# Tuning a nanobody against a Bacillales Hpt domain

The target, an Hpt domain-containing protein from Bacillales: MKNNQHLIDEETVASIKALDEDGEGLFAGLIGMFKTDTPPRLEALRLALDSSDSASIAGIAHSLKSGSLSIGAGYFASLCASIEQQARRGDLTSSRSLDSLLASVFTDTCRALEQRME

The starting nanobody: QVQLVESGGGLVQPGGSLRLSCAASGFPLRLFPTGWFRQDPGKEREFVAALSPLGGKTAYADSVKGRFTISRDNAKNTLYLQMNNPKPEDTAVYYCARGDNIFNVGDIDDYYYWGQGTQVTVSS

In silico complex, binder last:
Amino acid sequence: MKNNQHLIDEETVASIKALDEDGEGLFAGLIGMFKTDTPPRLEALRLALDSSDSASIAGIAHSLKSGSLSIGAGYFASLCASIEQQARRGDLTSSRSLDSLLASVFTDTCRALEQRME
Amino acid sequence: QVQLVESGGGLVQPGGSLRLSCAASGFPLRLFPTGWFRQDPGKEREFVAALSPLGGKTAYADSVKGRFTISRDNAKNTLYLQMNNPKPEDTAVYYCARGDNIFNVGDIDDYYYWGQGTQVTVSS
Repeated sequence: MKNNQHLIDEETVASIKALDEDGEGLFAGLIGMFKTDTPPRLEALRLALDSSDSASIAGIAHSLKSGSLSIGAGYFASLCASIEQQARRGDLTSSRSLDSLLASVFTDTCRALEQRME
Repeated sequence: QVQLVESGGGLVQPGGSLRLSCAASGFPLRLFPTGWFRQDPGKEREFVAALSPLGGKTAYADSVKGRFTISRDNAKNTLYLQMNNPKPEDTAVYYCARGDNIFNVGDIDDYYYWGQGTQVTVSS
């Protein structure tokens, strides 16, 4: 079993479960949307990096960061935040380096979130 | 695709009432923060009202508290703003929006998906 404590903001996950007083599947629903919405945005980010479109890179990274924080994917969100900041100041070399990690971190993050659905 | 389409705007007399609707598609309204914002010509867009996921929290701008009510119909995936006792200063284009920050529903910087807006004019 992988140690995934660094991937997940446990306080955020607990807060999501607390919002769902009637057991209506809020956390599970948010995980599903995260899993569905993130891959197309990662592809869009890669394409924006390939075209050196700093404004698109920053916007897509910002969107990824925001959605990730809301579900407790703190580490994935921190990578997206760094890409956003680097793109806004024109540092696309650093942005490309961090982008190379996103797919594997996303996969591990989804696994870690799913383990917390109990 | 996330889409938000406002309707129900128009001319209303002070002291009357008007209900705005926002039809959402591409996501279930119940799972995300959603809200209403408004913009006067020449001014910045400002917060009016928001509803947390599952309806656990509501937030209102001080200028509309007690007069406007935000609500949601989950079966129709539609957000509403009931505007009672409107004043001339409520004249604006009203926008429906979805945010991604489920813990802070009142911060405009956390809203990334917007409708095209609907005009509300309160006669003076």

The site is mostly helical. The binder's CDR1 and CDR2 loops cover target Leu26, Gly29, Leu30 and Met33, beside an acidic loop carrying Asp20 and Glu24. CDR3 reaches target Thr12 to Leu19, Arg41, and His62 to Ser70. Numbering is sequential along each chain, not an antibody scheme.

Every structure and outcome here is computed, with nothing measured in a lab. Each candidate is compared with the parent sequence, the best design so far.

Candidate 1. As I read the prediction, F103V with Y113R is a large loss for binding. In the parent, Phe103 rests against target Thr12 and Ser15, and Tyr113 hydrogen-bonds to target Arg41. The candidate cannot be placed reliably, but valine may be too short, and arginine may repel Arg41.

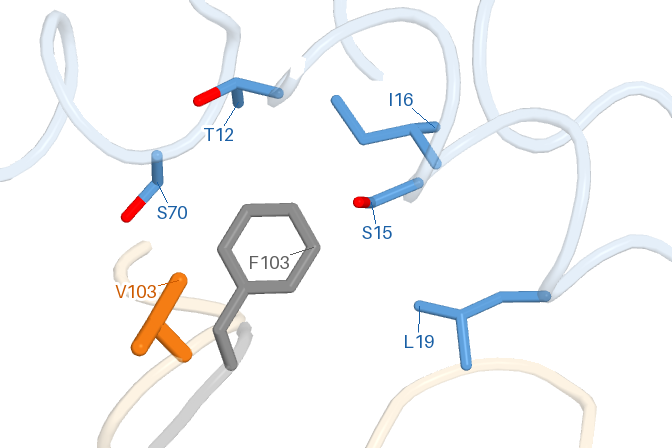
F103V beside target Thr12 and Ser15, with the old side chain gray, the new one orange and target residues blue. Dashes in these pictures mark polar contacts in a single prediction; a bond that most other predictions lack is treated as absent in the text.

Candidate 2. With P28A and L54R, predicted binding suffers. Pro28 only grazes target Met33, whereas Leu54 lies against target Asp20 and Leu26. No dependable pose emerges, though losing leucine's hydrophobic contact may cost more than arginine recovers from the acidic loop.

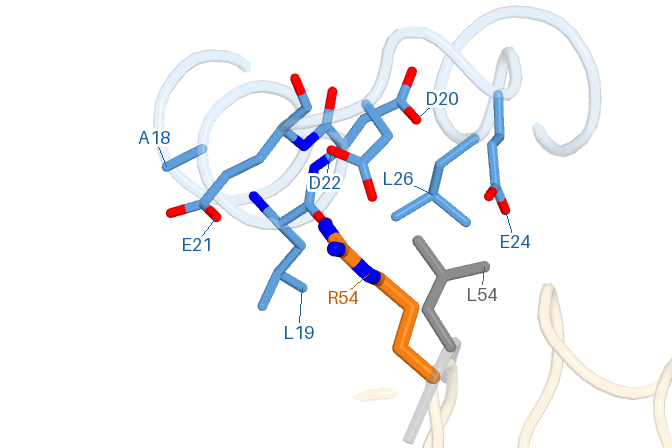
L54R near target Asp20, Glu24 and Leu26.

Candidate 3. The modelled effect of L31R and L54N on binding is strongly negative. Both parent leucines touch target Leu26, and Leu31 also covers target Gly29. The new arrangement is uncertain, but polar side chains plausibly make a poor cover for this nonpolar patch.

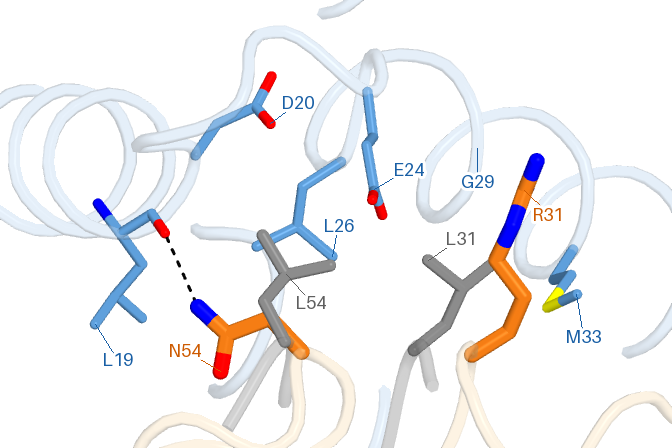
L31R and L54N around target Asp20, Leu26 and Gly29.

Candidate 4. The variant with I102L and F103M, modelled against the target, shows a loss in affinity. Ile102 originally meets target Ile16 and Leu19, next to Phe103 on target Thr12 and Ser15. Both swaps stay hydrophobic, so shape may matter, although there is no trustworthy pose to check.

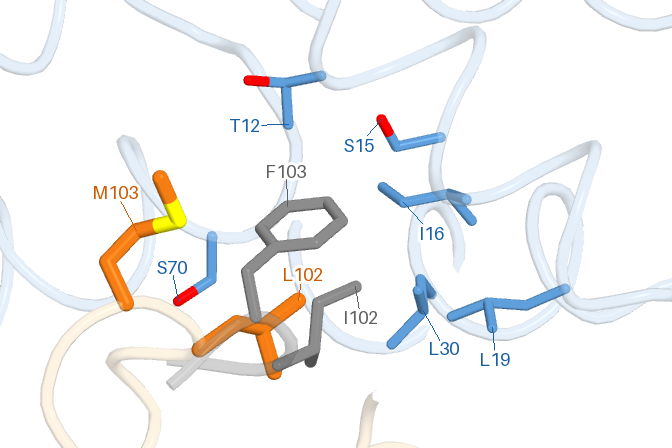
I102L and F103M by target Thr12, Ser15, Ile16 and Leu19.

Candidate 5. Two swaps are made to the binder: L31F and Y112Q. The predicted outcome for binding is an improvement. Phe31 keeps target Leu26 and Gly29 and adds Glu24 and Gly25, perhaps because glycines leave room for a flat ring. Gln112 trades tyrosine's contacts with target His62 and Ser66 for Ser63. Elsewhere, binder Phe27 reaches target Met33, and Ile102 gains a backbone hydrogen bond to target Ser70. Both swaps carry forward.

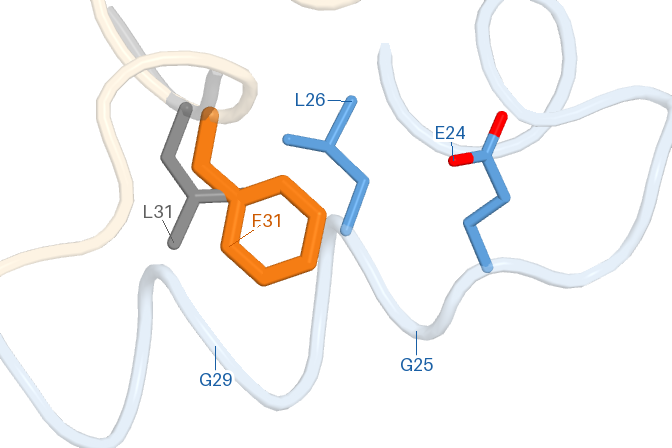
L31F against target Glu24, Gly25, Leu26 and Gly29.

Candidate 6. Given F32A and D109E, affinity is expected to increase greatly. Ala32 retains target Met33 but gives up Leu30, while Glu109 only brushes target His62, where aspartate made a backbone hydrogen bond. Thinner contacts do not explain the gain, though removing the ring may relieve crowding. Both swaps join the parent sequence.

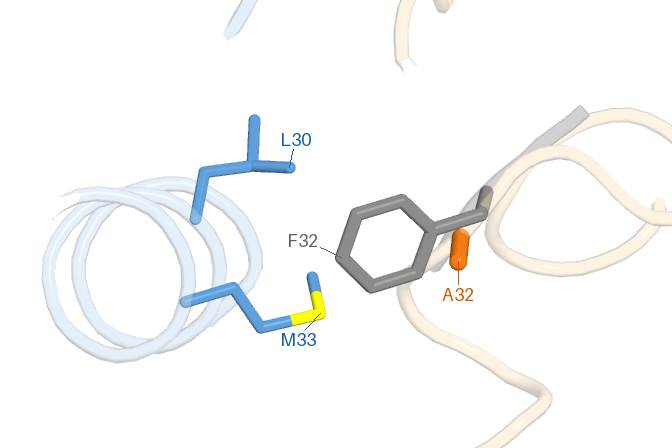
F32A beside target Leu30 and Met33.

Candidate 7. The way I see it, E109D with D110E is a non-event for predicted binding. Either acid at binder position 109 just skims target His62. Glu110 keeps aspartate's hydrogen bond to target Ser66 but drops the one to His62, which therefore seems dispensable. The parent sequence stays.

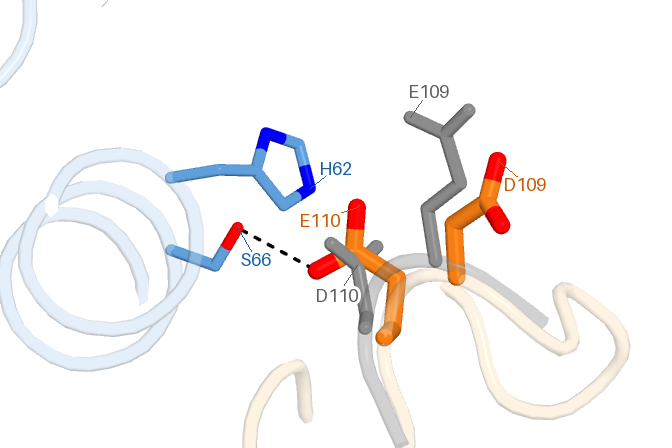
D110E and E109D near target His62 and Ser66.

Candidate 8. On the matter of D110Y and Y113K, computed binding suffers. Tyr110 leans on target Ser66 without aspartate's hydrogen bonds, and Lys113 loses those that tyrosine made to target Asp37 and Arg41. Binder Ile102 also loses its bond to target Ser70. New contacts with target Ile16, Leu19 and Ser63 apparently fail to compensate.

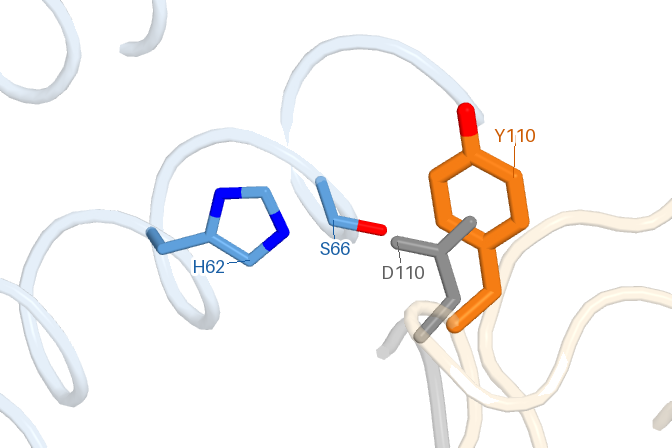
D110Y near target His62 and Ser66.

Candidate 9. The effect of A32L and F103I on predicted binding is sharply negative. Leu32 touches target Leu30 instead of Met33. Ile103 scarcely reaches target Ser15, where phenylalanine spanned Thr12, Ser15 and Ser70. Salt bridges from binder Arg98 to target Asp37 and binder Asp100 to target Arg41 also vanish, suggesting a wider shift in the fit.

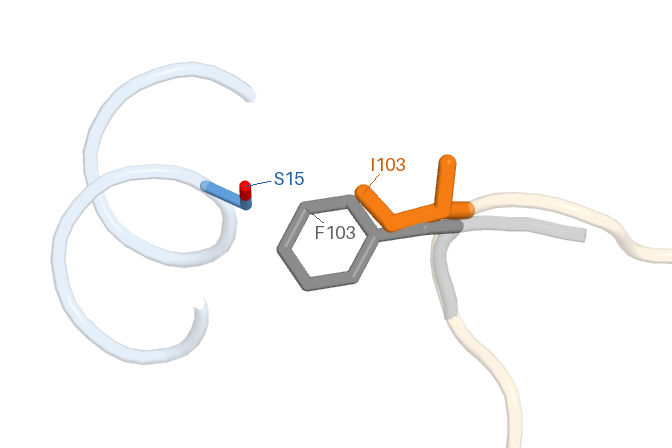
F103I by target Ser15, with the old binder laid onto the new pose.

Candidate 10. The variant carrying R30K and R98G shows a large loss in computed affinity. Binder position 30 hardly meets target Glu24 with either side chain. Gly98, however, forfeits arginine's salt bridge to target Asp37 and may loosen the base of CDR3. That seems the likelier cause, although neither swap is tested alone.

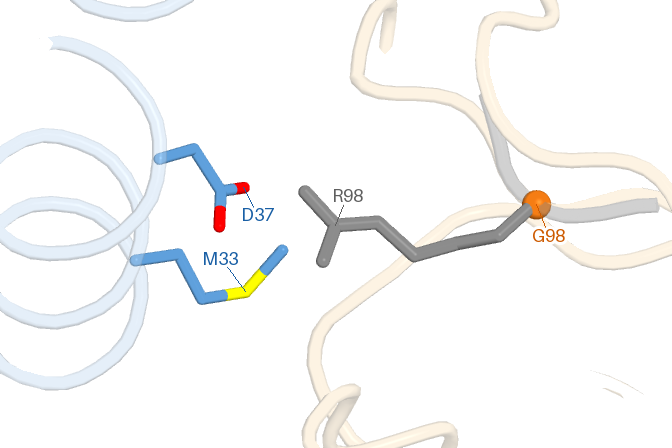
R98G near target Met33 and Asp37.

Candidate 11. The binder receives F31L and L54F, and the modelled outcome for binding is a decline. Leu31 keeps target Gly29 but leaves Gly25 and Leu26 for Met33, which binder Ala32 no longer touches. Phe54 meets the same target residues as leucine: Asp20, Glu24 and Leu26. A ring thus appears more useful at position 31 than at 54.

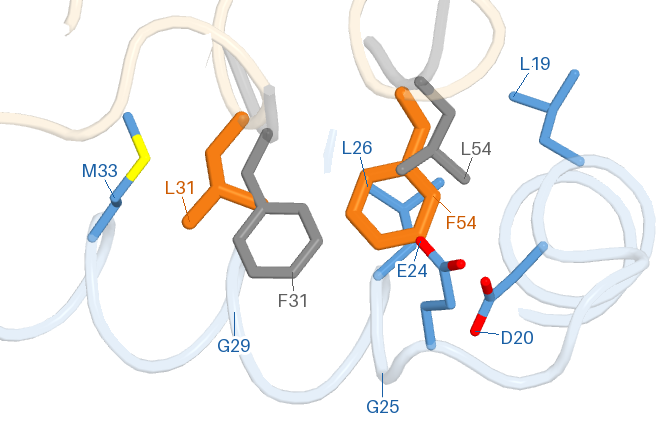
F31L and L54F among target Asp20, Gly25, Leu26, Gly29 and Met33.

Candidate 12. In the event of A32Y and D100E, affinity is predicted to fall steeply. Tyr32 brings bulk back against target Leu30. Glu100 loses aspartate's salt bridge to target Arg41 and backbone hydrogen bond to Ser70, while binder Ile102 and Asp110 lose hydrogen bonds too. Crowding at 32, an overlong acid at 100, or both may displace CDR3.

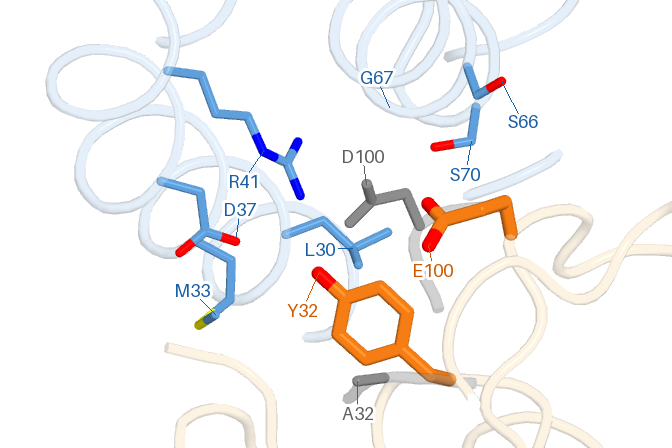
D100E and A32Y with target Leu30, Met33, Arg41 and Ser70.

Candidate 13. To my eye, L29I with Q112A is a gain for predicted binding. Neither residue at binder position 29 holds a lasting target contact. Ala112 only grazes target Arg41 and Ser63, where glutamine rested on Ser63, and binder Tyr113 now settles against Arg41. Alanine may make room for its neighbour, or isoleucine may adjust CDR1 from within. Both swaps enter the parent sequence.

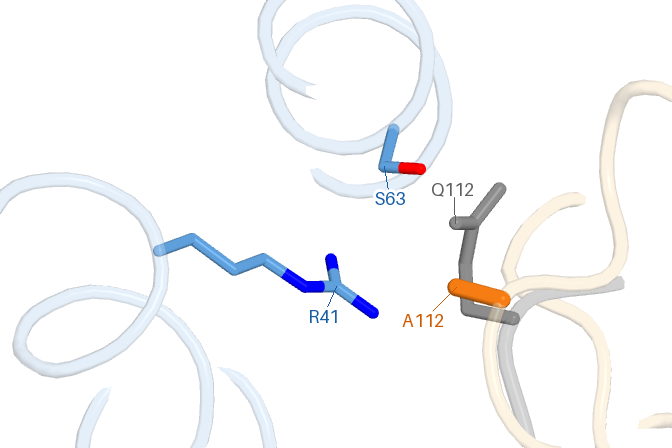
Q112A near target Arg41 and Ser63.

Candidate 14. With L54V and D100N, modelled binding suffers badly. Val54 touches target Leu19 in place of Asp20, Glu24 and Leu26. Asn100 keeps the backbone bond to target Ser70 and adds hydrogen bonds to Ser63, but a neutral amide cannot form the Arg41 salt bridge. The lost charge, valine's shorter reach, or both may outweigh the new bonds.

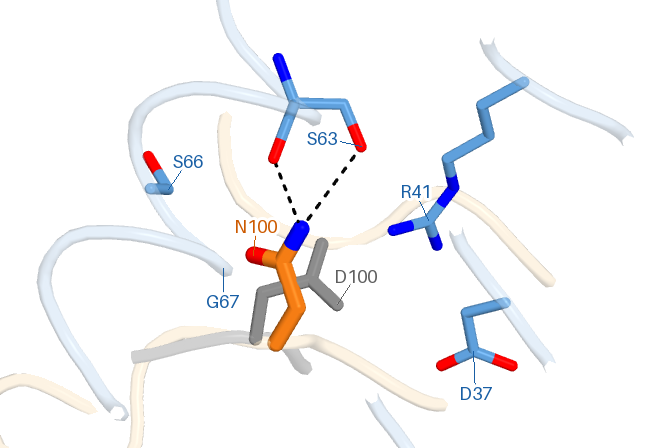
D100N among target Asp37, Arg41, Ser63 and Ser66.

Candidate 15. The expected effect of D100Y and F103N on binding is heavily negative. Tyr100 still covers target Ser66 and Gly67, but replaces the Arg41 salt bridge with a hydrogen bond and packing. Asn103 lets go of target Thr12, Ser15 and Ser70, probably being too small and polar to stand in for the ring. Binder Ile102 also loses its bond to target Ser70.

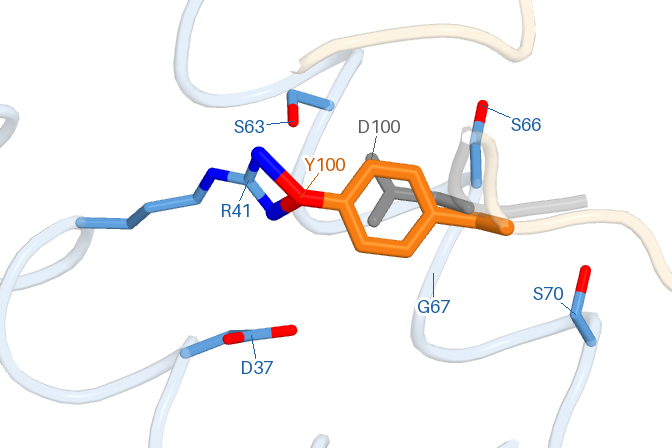
D100Y among target Arg41, Ser66, Gly67 and Ser70.

The best design overall is candidate 13, predicted to bind far better than the start. It carries L29I, L31F, F32A, D109E and Y112A.

Its sequence: QVQLVESGGGLVQPGGSLRLSCAASGFPIRFAPTGWFRQDPGKEREFVAALSPLGGKTAYADSVKGRFTISRDNAKNTLYLQMNNPKPEDTAVYYCARGDNIFNVGDIEDYAYWGQGTQVTVSS

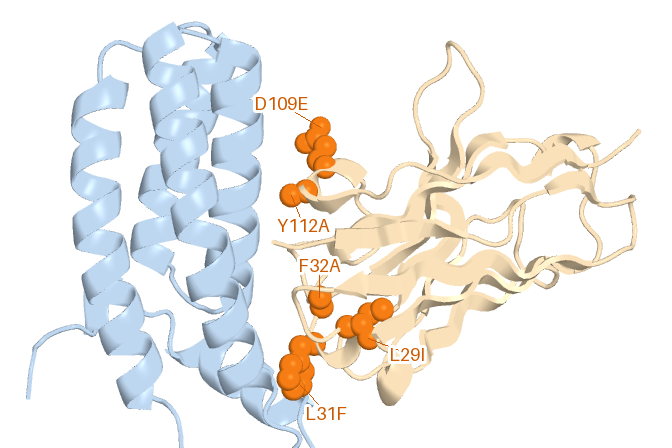
The final complex, with the target pale blue, the binder pale orange and side chains that differ from the start as orange spheres.

In CDR1 and CDR2, the predictions favor an aromatic Phe31 over target Gly25, Leu26 and Gly29, a small Ala32 joining Phe27 and Pro28 around target Met33, and Leu54 against target Leu26 and the acidic loop.

In CDR3, they favor complementary charges, with Arg98 facing target Asp37 and Asp100 facing target Arg41. Tyr113 hydrogen-bonds to both of those target residues, beside a small side chain at binder position 112. Hydrophobic Ile102 and Phe103 pack near target Ser70, and an acid at binder position 110 bonds to target Ser66.

They disfavor bulk at binder position 32, replacing Leu54 or Phe103, and disturbing either salt bridge. Because every swap comes paired with another, these single-position preferences remain inferences.